# Side-chain swaps in a minibinder against arginyl-tRNA synthetase

The target is arginyl-tRNA synthetase from Bacillota, possibly a single domain of it.

Target sequence: MDTKRTIAERIQTIVPELDQEQIVNLLEIPKNSDMGDLAFPAFSLARILRKAPQMIAADIAEKLDKTGFEKIEAVGPYINFFLDKKASLLMF

Starting binder sequence: SKKLKKLRELLEDFEFLAKFYFSKYKEFKKFEKLVKEVKDEEDLEDYVNKASDLIEFVIKVVKENPDLDPPDKNVLKMAPEYFKDKIKKIIQ

Co-folded model of the target and the binder:
Amino acid sequence: MDTKRTIAERIQTIVPELDQEQIVNLLEIPKNSDMGDLAFPAFSLARILRKAPQMIAADIAEKLDKTGFEKIEAVGPYINFFLDKKASLLMF
Amino acid sequence: SKKLKKLRELLEDFEFLAKFYFSKYKEFKKFEKLVKEVKDEEDLEDYVNKASDLIEFVIKVVKENPDLDPPDKNVLKMAPEYFKDKIKKIIQ
């Protein structure tokens, strides 16, 4: 399962103005593991949506389908994704 | 060039963020002047150098204005690293 693709599909459902390749390319691996396994920066969405990036991040994190993740949190302009380690171990 | 086109789009994102957070401050007039100088640049290397100087100007504005609202201040503190990283990836 491609976690970046899963995130991209779910974010695009909320923000159809972005294509999935744009979302995949924006996803980052945080340097600090306390910030999750993947992070999505909302900076480039501010101009498209004409909103503060921290509000965009909070809105997406609230609406996002969290199935398969331990948690999804907005921190400032970032959405941090924490993978469900139990689900990974139970696969196959 | 494709690189210059991507840099121009990135600058528009950065300009929007700065306008969103400190357009009412006296430093914003100088910011707008610097942005115009970057926008007028047609040479890739000069564009990158001027865009980097613009980002450093914003870092200075944040440091010199402790009265920026804390949520907005956090976005403007995090934005420089994000945009510098994006510039680096574009010119690679």

All structures and binding outcomes here are computed predictions, with no measurements behind them.

## Glu9Asp and Asp13Phe

The starting binder is the first template, the design to which swaps are applied until a variant surpasses it. In its helix 1, Glu9 grazes target Arg47, while Asp13 forms a salt bridge with that arginine and rests against target Ser44.

The modelled interaction gets much weaker, and no reliable bound arrangement emerges. Phenylalanine cannot replace the aspartate's charge pairing, a plausible cause, though the shorter acid at position 9 may contribute.

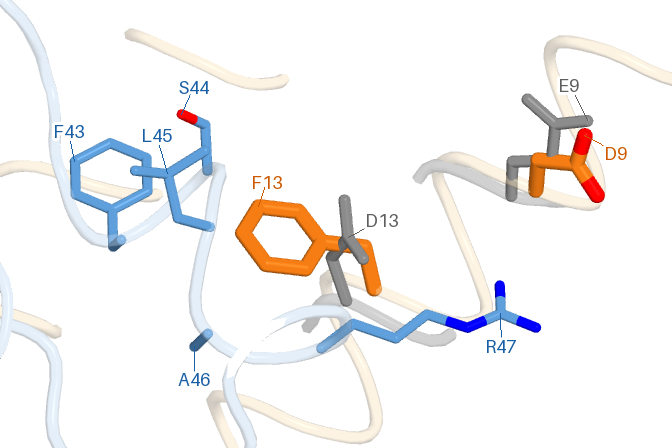
Binder swaps Asp13Phe and Glu9Asp near target Ser44 and Arg47, with old side chains gray, new ones orange and target residues blue. In every panel, a dashed line is a polar contact in that particular model; some don't hold up in repeat predictions, and the text doesn't count them.

## Glu12Pro, Phe16Leu, Val75Ile and Ala79Ile

In helix 1, binder Glu12 pairs with target Arg47, and Phe16 lies against target Ala46, Arg47 and Arg50. In helix 4, binder Val75 meets target Phe43, Gln54 and Pro77, and Ala79 also meets that phenylalanine.

This variant has a far weaker modelled interaction and cannot be placed with confidence. Proline removes a charge and may disrupt helix 1, while the isoleucines could crowd target Phe43.

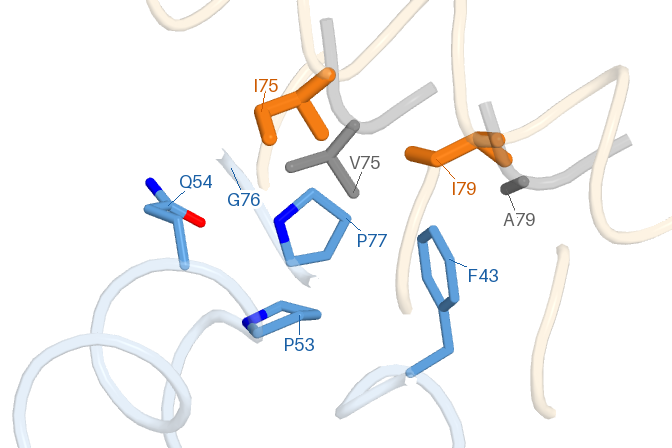
Binder Val75Ile and Ala79Ile beside target Phe43, Gln54 and Pro77.

## Glu9Leu and Met78Phe

Binder Glu9 sits at the edge of target Arg47. Binder Met78, in helix 4, leans on target Pro77 and Tyr78, where a loop joins a strand.

The modelled interaction weakens. Both new side chains keep their predecessors' partners, so the contacts do not explain the decline.

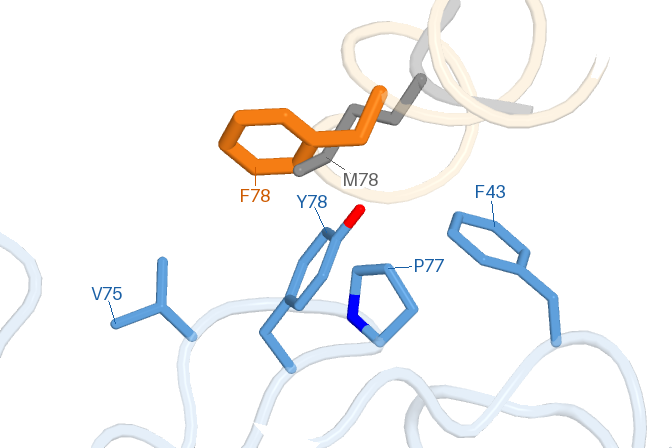
Binder Met78Phe with target Phe43, Pro77 and Tyr78.

## Glu9Leu and Tyr82Val

The same swap at peripheral Glu9 now accompanies one at binder Tyr82, whose ring extends from helix 4 to target Pro41 and Phe43.

A much weaker modelled interaction results, without a dependable docking geometry. Valine probably cannot reach across the surface that the ring covers, although its effect is not isolated.

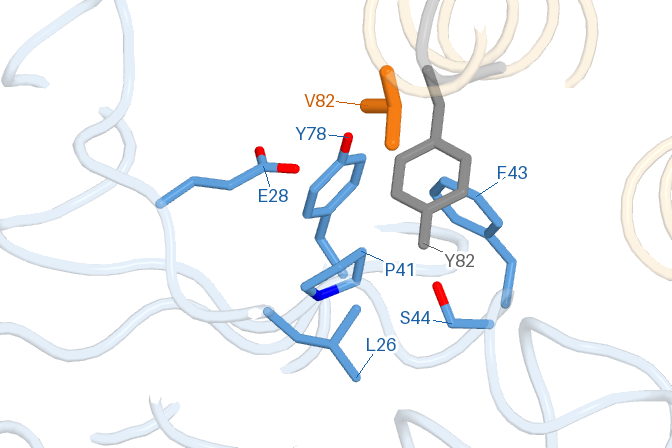
Binder Tyr82Val opposite target Pro41 and Phe43.

## Glu12Gln, Phe20Met, Ala79Asp and Tyr82Phe

Binder Glu12 pairs with target Arg47, and Phe20, farther along helix 1, covers target loop residues Lys51 and Ala52. Binder Ala79 and Tyr82 share target Phe43, with the tyrosine also reaching Pro41.

The swaps greatly weaken the modelled interaction and leave the binder's position uncertain. An aspartate against an aromatic ring may be costly to strip of water, and glutamine cannot sustain a salt bridge.

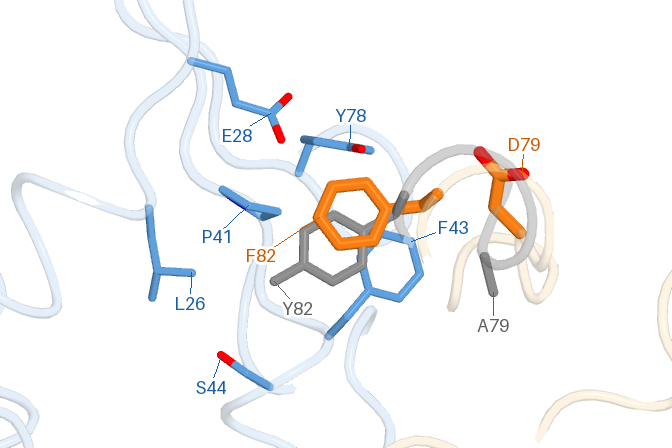
Binder Tyr82Phe and Ala79Asp, overlaid on the template's pose, near target Pro41 and Phe43.

## Glu9Asp and Ala79Thr

Binder Glu9 only brushes target Arg47, whereas the small Ala79 sits directly against target Phe43.

Here the modelled interaction becomes far weaker, with no trustworthy complex to inspect. Threonine's branched, polar side chain may fit poorly against the ring. However, Glu9Asp also occurs in the first variant and cannot be assumed harmless.

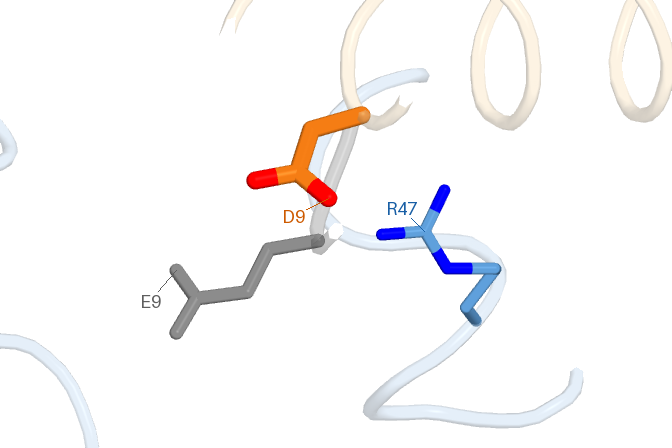
Binder Glu9Asp beside target Arg47.

## Asp13Asn, Asp72Glu, Met78Gln and Ala79Arg

Binder Asp13 engages target Ser44 and Arg47. In helix 4, Asp72 hydrogen-bonds to target Gln54, Met78 meets target Pro77 and Tyr78, and Ala79 meets target Phe43.

The modelled interaction weakens sharply, and the binding mode is unresolved. Likely liabilities include the neutralized acid at position 13 and a long, charged side chain in alanine's place.

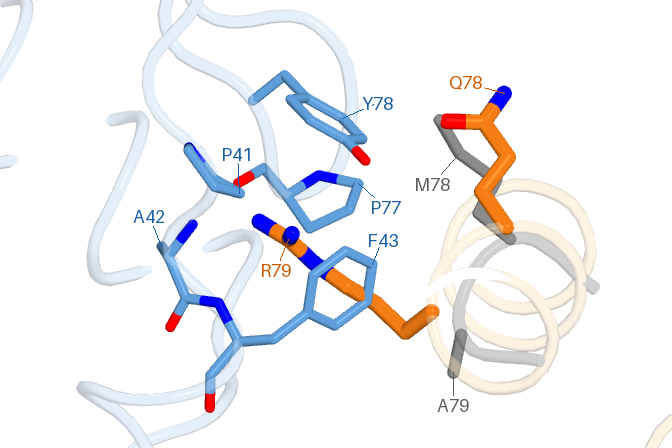
Binder Ala79Arg and Met78Gln, overlaid on the template's pose, with target Phe43, Pro77 and Tyr78.

## Glu12Val, Phe20Leu, Pro71Thr and Met78Gly

Binder Glu12 pairs with target Arg47, and Phe20 covers target Lys51 and Ala52. Along helix 4, Pro71 skims target Gln54, and Met78 rests on target Pro77 and Tyr78.

Together these swaps give a much weaker modelled interaction and no convincing placement. Valine forfeits the salt bridge, while glycine removes a packing side chain and may loosen the helix. No single swap can be blamed.

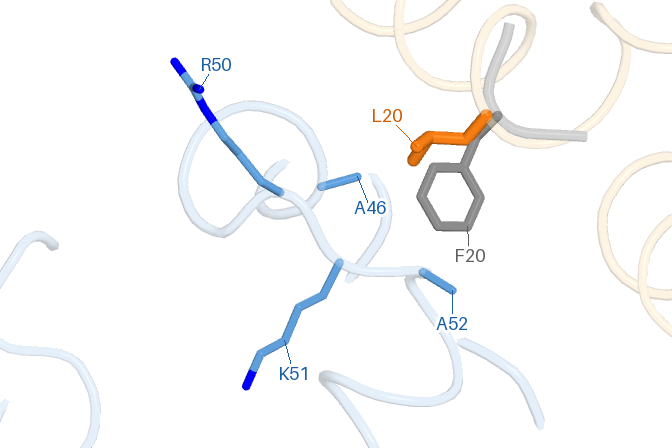
Binder Phe20Leu near target Arg50, Lys51 and Ala52.

## Lys63Glu and Tyr82Phe

Binder Lys63, in helix 3, has no persistent partner on the target. Binder Tyr82 lies against target Pro41 and Phe43.

The modelled interaction gets weaker. Phe82 retains the ring's contacts and binder Pro71 settles against target Gln54, but binder Asp13 leaves target Ser44, and binder Asp72 loses its hydrogen bond to Gln54. Removing the hydroxyl may shift how the binder sits, though the charge reversal could also be involved.

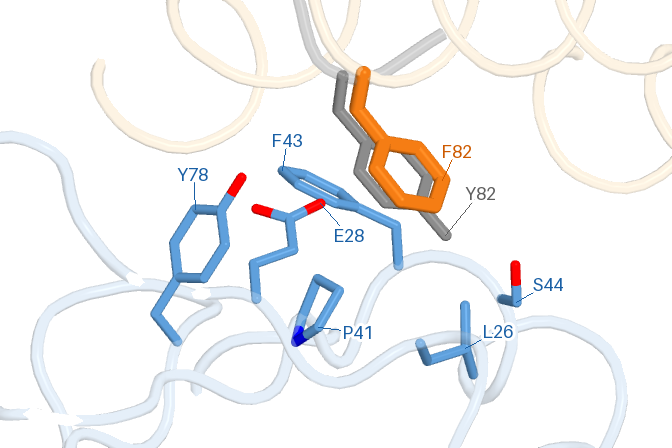
Binder Tyr82Phe with target Glu28, Pro41 and Phe43.

## Lys6Arg, Phe16Tyr, Leu17Val and Phe20Leu

These swaps all lie in binder helix 1, where Lys6 makes no lasting target contact. Phe16 touches target Ala46, Arg47 and Arg50; Leu17 touches target Phe43 and Pro53; and Phe20 touches target Lys51 and Ala52.

The modelled interaction gets stronger, and this variant becomes the template. Val17 keeps the leucine's partners, while Tyr16 gives up target Arg50 and Leu20 gives up target Lys51. Binder Tyr21 leaves target Pro53, binder Asn74 gains target Gly76, and binder Asp72 trades its hydrogen bond with target Gln54 for simple packing. Smaller side chains at 17 and 20 may let the helices seat more comfortably, but the credit belongs to the set.

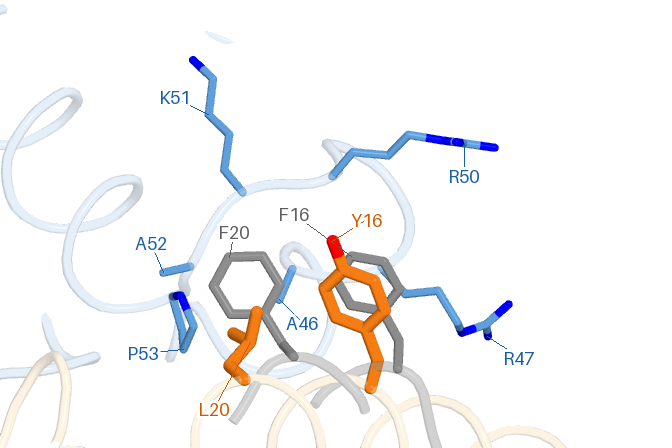
Binder Phe16Tyr and Phe20Leu along target Ala46, Arg47, Arg50 and Ala52.

## Val48Ala

Binder Val48 belongs to helix 3 and does not consistently touch the target.

Trimming it strengthens the modelled interaction, so Ala48 joins the template. Binder Tyr16 now reaches target Arg50, although Glu12 loses its salt bridge to target Arg47 and Val17 parts from target Phe43. The benefit is presumably indirect, perhaps through adjusted packing between the binder's helices; the contacts alone do not account for it.

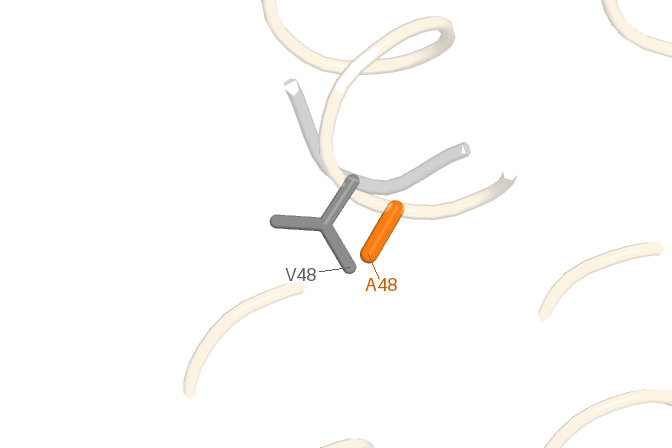
Binder Val48Ala, with no target residue near enough to draw.

## Asp13Thr, Leu20His, Val75Ile and Ala79Val

In this template, Asp13 engages target Ser44 and Arg47, and Leu20 meets target Ala52. Binder Val75 nestles among target Pro53, Gln54 and Pro77, while Ala79 faces target Phe43.

The modelled interaction is much weaker, and no bound orientation is reliable. Two earlier suspects recur: loss of the acid at 13 and added bulk at 75 and 79.

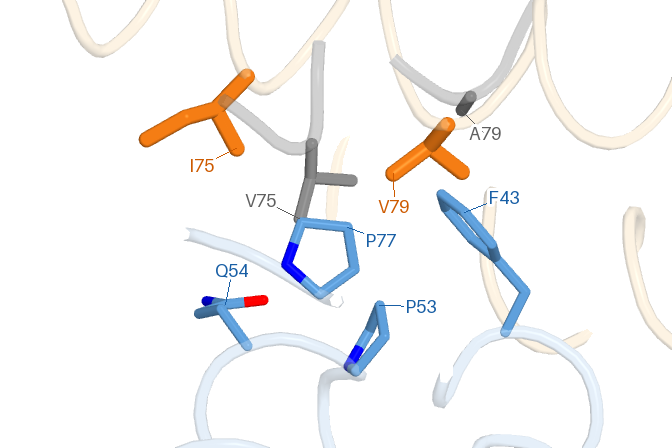
Binder Val75Ile and Ala79Val, overlaid on the template's pose, among target Phe43, Pro53, Gln54 and Pro77.

## Glu12Tyr, Tyr82Glu, Phe83Arg and Lys86Pro

Binder Glu12 rests against target Arg47. In helix 4, Tyr82 covers target Pro41 and Phe43, Phe83 shares that phenylalanine, and Lys86 just reaches target Glu28.

These swaps make the modelled interaction far weaker, leaving the complex poorly defined. Charged groups probably suit this nonpolar patch badly, and proline may also distort the helix.

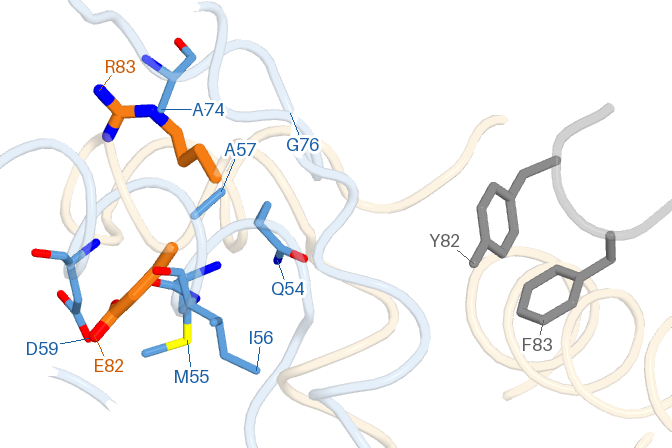
Binder Tyr82Glu and Phe83Arg, overlaid on the template's pose, with target Gln54, Met55, Ile56 and Gly76.

## Met78Trp

Binder Met78, still against target Pro77 and Tyr78, is swapped on its own.

With tryptophan, the modelled interaction weakens. The ring keeps both partners, binder Glu12 regains its salt bridge to target Arg47, and binder Tyr21 hydrogen-bonds to target Gln54. However, binder Asp72 and Asn74 lose their packing against target Gln54 and Gly76, respectively. A rigid ring may prop this end of helix 4 away, in keeping with the decline in the variant containing Met78Phe.

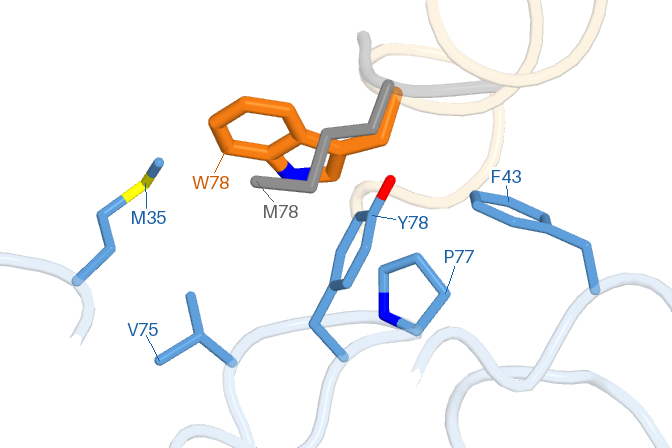
Binder Met78Trp beside target Phe43, Pro77 and Tyr78.

## Lys63Glu and Met78Arg

Binder Lys63 has no regular target contact, and Met78 lies on target Pro77 and Tyr78.

The modelled interaction grows stronger, and both swaps enter the template. Binder Arg78 keeps methionine's partners and adds target Phe43. Binder Glu12 recovers its salt bridge to target Arg47 and Val17 returns to target Phe43, while Asp72 slips off target Gln54.

Arginine's flexible stem and flat, charged tip plausibly suit these aromatic neighbours. It is the likelier contributor, since Lys63Glu also appears in an earlier unsuccessful variant, but neither swap is tested alone.

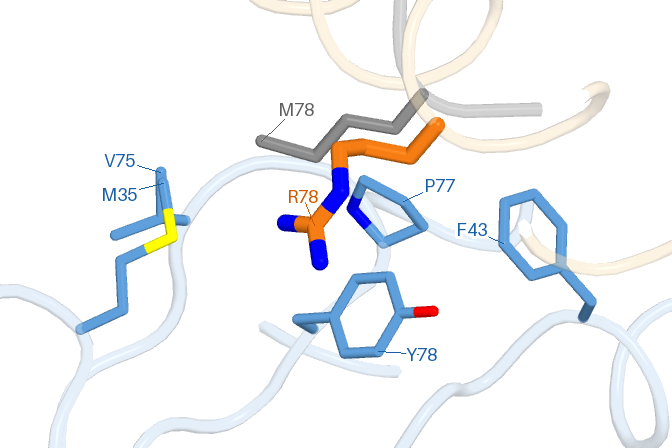
Binder Met78Arg among target Met35, Phe43, Pro77 and Tyr78.

## Glu9Asp and Arg78Lys

Both swaps preserve charge. Binder Glu9 lightly touches target Arg47, and Arg78 spans target Phe43, Pro77 and Tyr78.

The modelled interaction gets much weaker. The new residues keep the same partners, so the contacts offer no explanation. Lysine may miss arginine's flat packing surface, but Glu9Asp has accompanied a large decline every time and could equally be responsible.

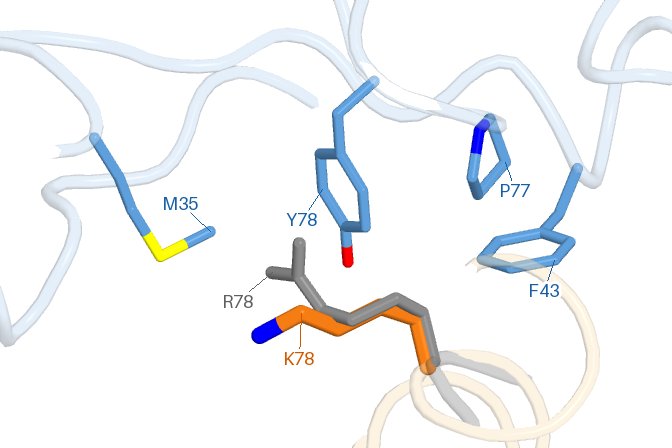
Binder Arg78Lys facing target Phe43, Pro77 and Tyr78.

## Asp13Glu, Tyr16Trp, Tyr21His and Phe83Trp

Binder Asp13 engages target Ser44 and Arg47, and Tyr16 lies along target Ala46, Arg47 and Arg50. Binder Tyr21 grazes target Gln54, while Phe83 meets target Phe43.

A far weaker modelled interaction follows, with no secure placement. The swaps at 13, 16 and 83 preserve chemical character but add size, which may overfill a close-fitting interface.

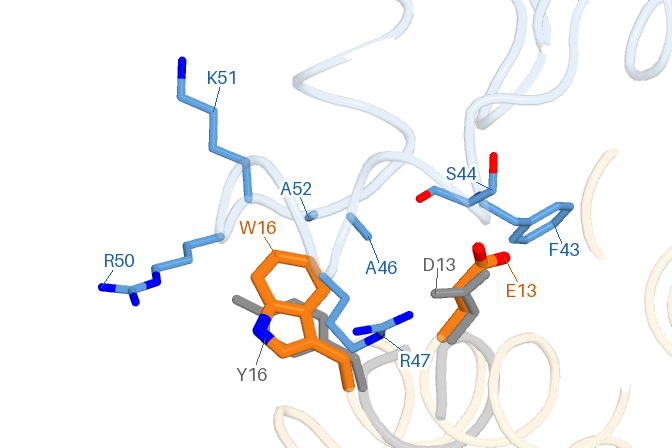
Binder Tyr16Trp and Asp13Glu, overlaid on the template's pose, near target Ser44, Ala46, Arg47 and Arg50.

## The final design and the target's preferences

The best design carries Lys6Arg, Phe16Tyr, Leu17Val, Phe20Leu, Val48Ala, Lys63Glu and Met78Arg. Its modelled interaction is much stronger than the starting binder's, and its interface is predicted with confidence.

Final binder sequence: SKKLKRLRELLEDFEYVAKLYFSKYKEFKKFEKLVKEVKDEEDLEDYANKASDLIEFVIKVVEENPDLDPPDKNVLKRAPEYFKDKIKKIIQ

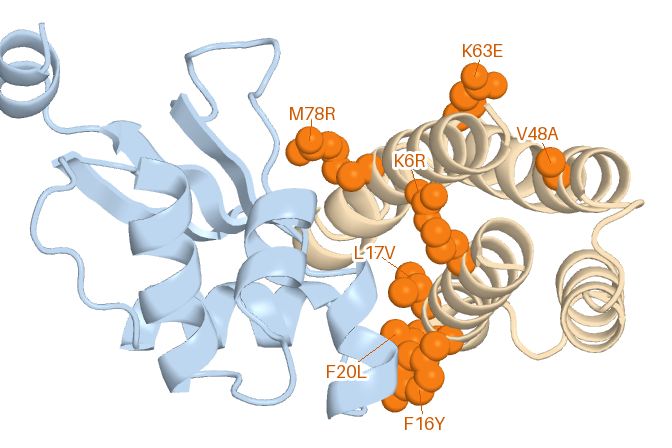
The whole final complex, with the target pale blue, the binder pale orange and side chains that differ from the start as orange spheres.

The predictions favor a largely nonpolar enclosure around target Phe43, built from binder Val17, a small Ala79, and aromatic Tyr82 and Phe83. Binder Arg78 extends this surface to target Pro77 and Tyr78. Nearby, binder Asn74 meets target Gly76, and binder Val75 fits among target Pro53, Gln54 and Pro77.

Along binder helix 1, they favor acidic Glu12 and Asp13 opposite target Arg47, a tyrosine at 16 alongside that arginine, and a leucine at 20 against target Ala52. Positions outside the interface deserve attention too, since alanine at binder position 48 improves predicted binding by itself.

The predictions disfavor variants that enlarge binder Ala79, replace Asp13 or Tyr82, put an aromatic ring at 78, or introduce proline into the contacting helices. Even peripheral Glu9 is never replaced in a successful variant. Most of these warnings rest on combined swaps, but together they point toward a binder that keeps its acids beside target Arg47 and surrounds target Phe43 without crowding it.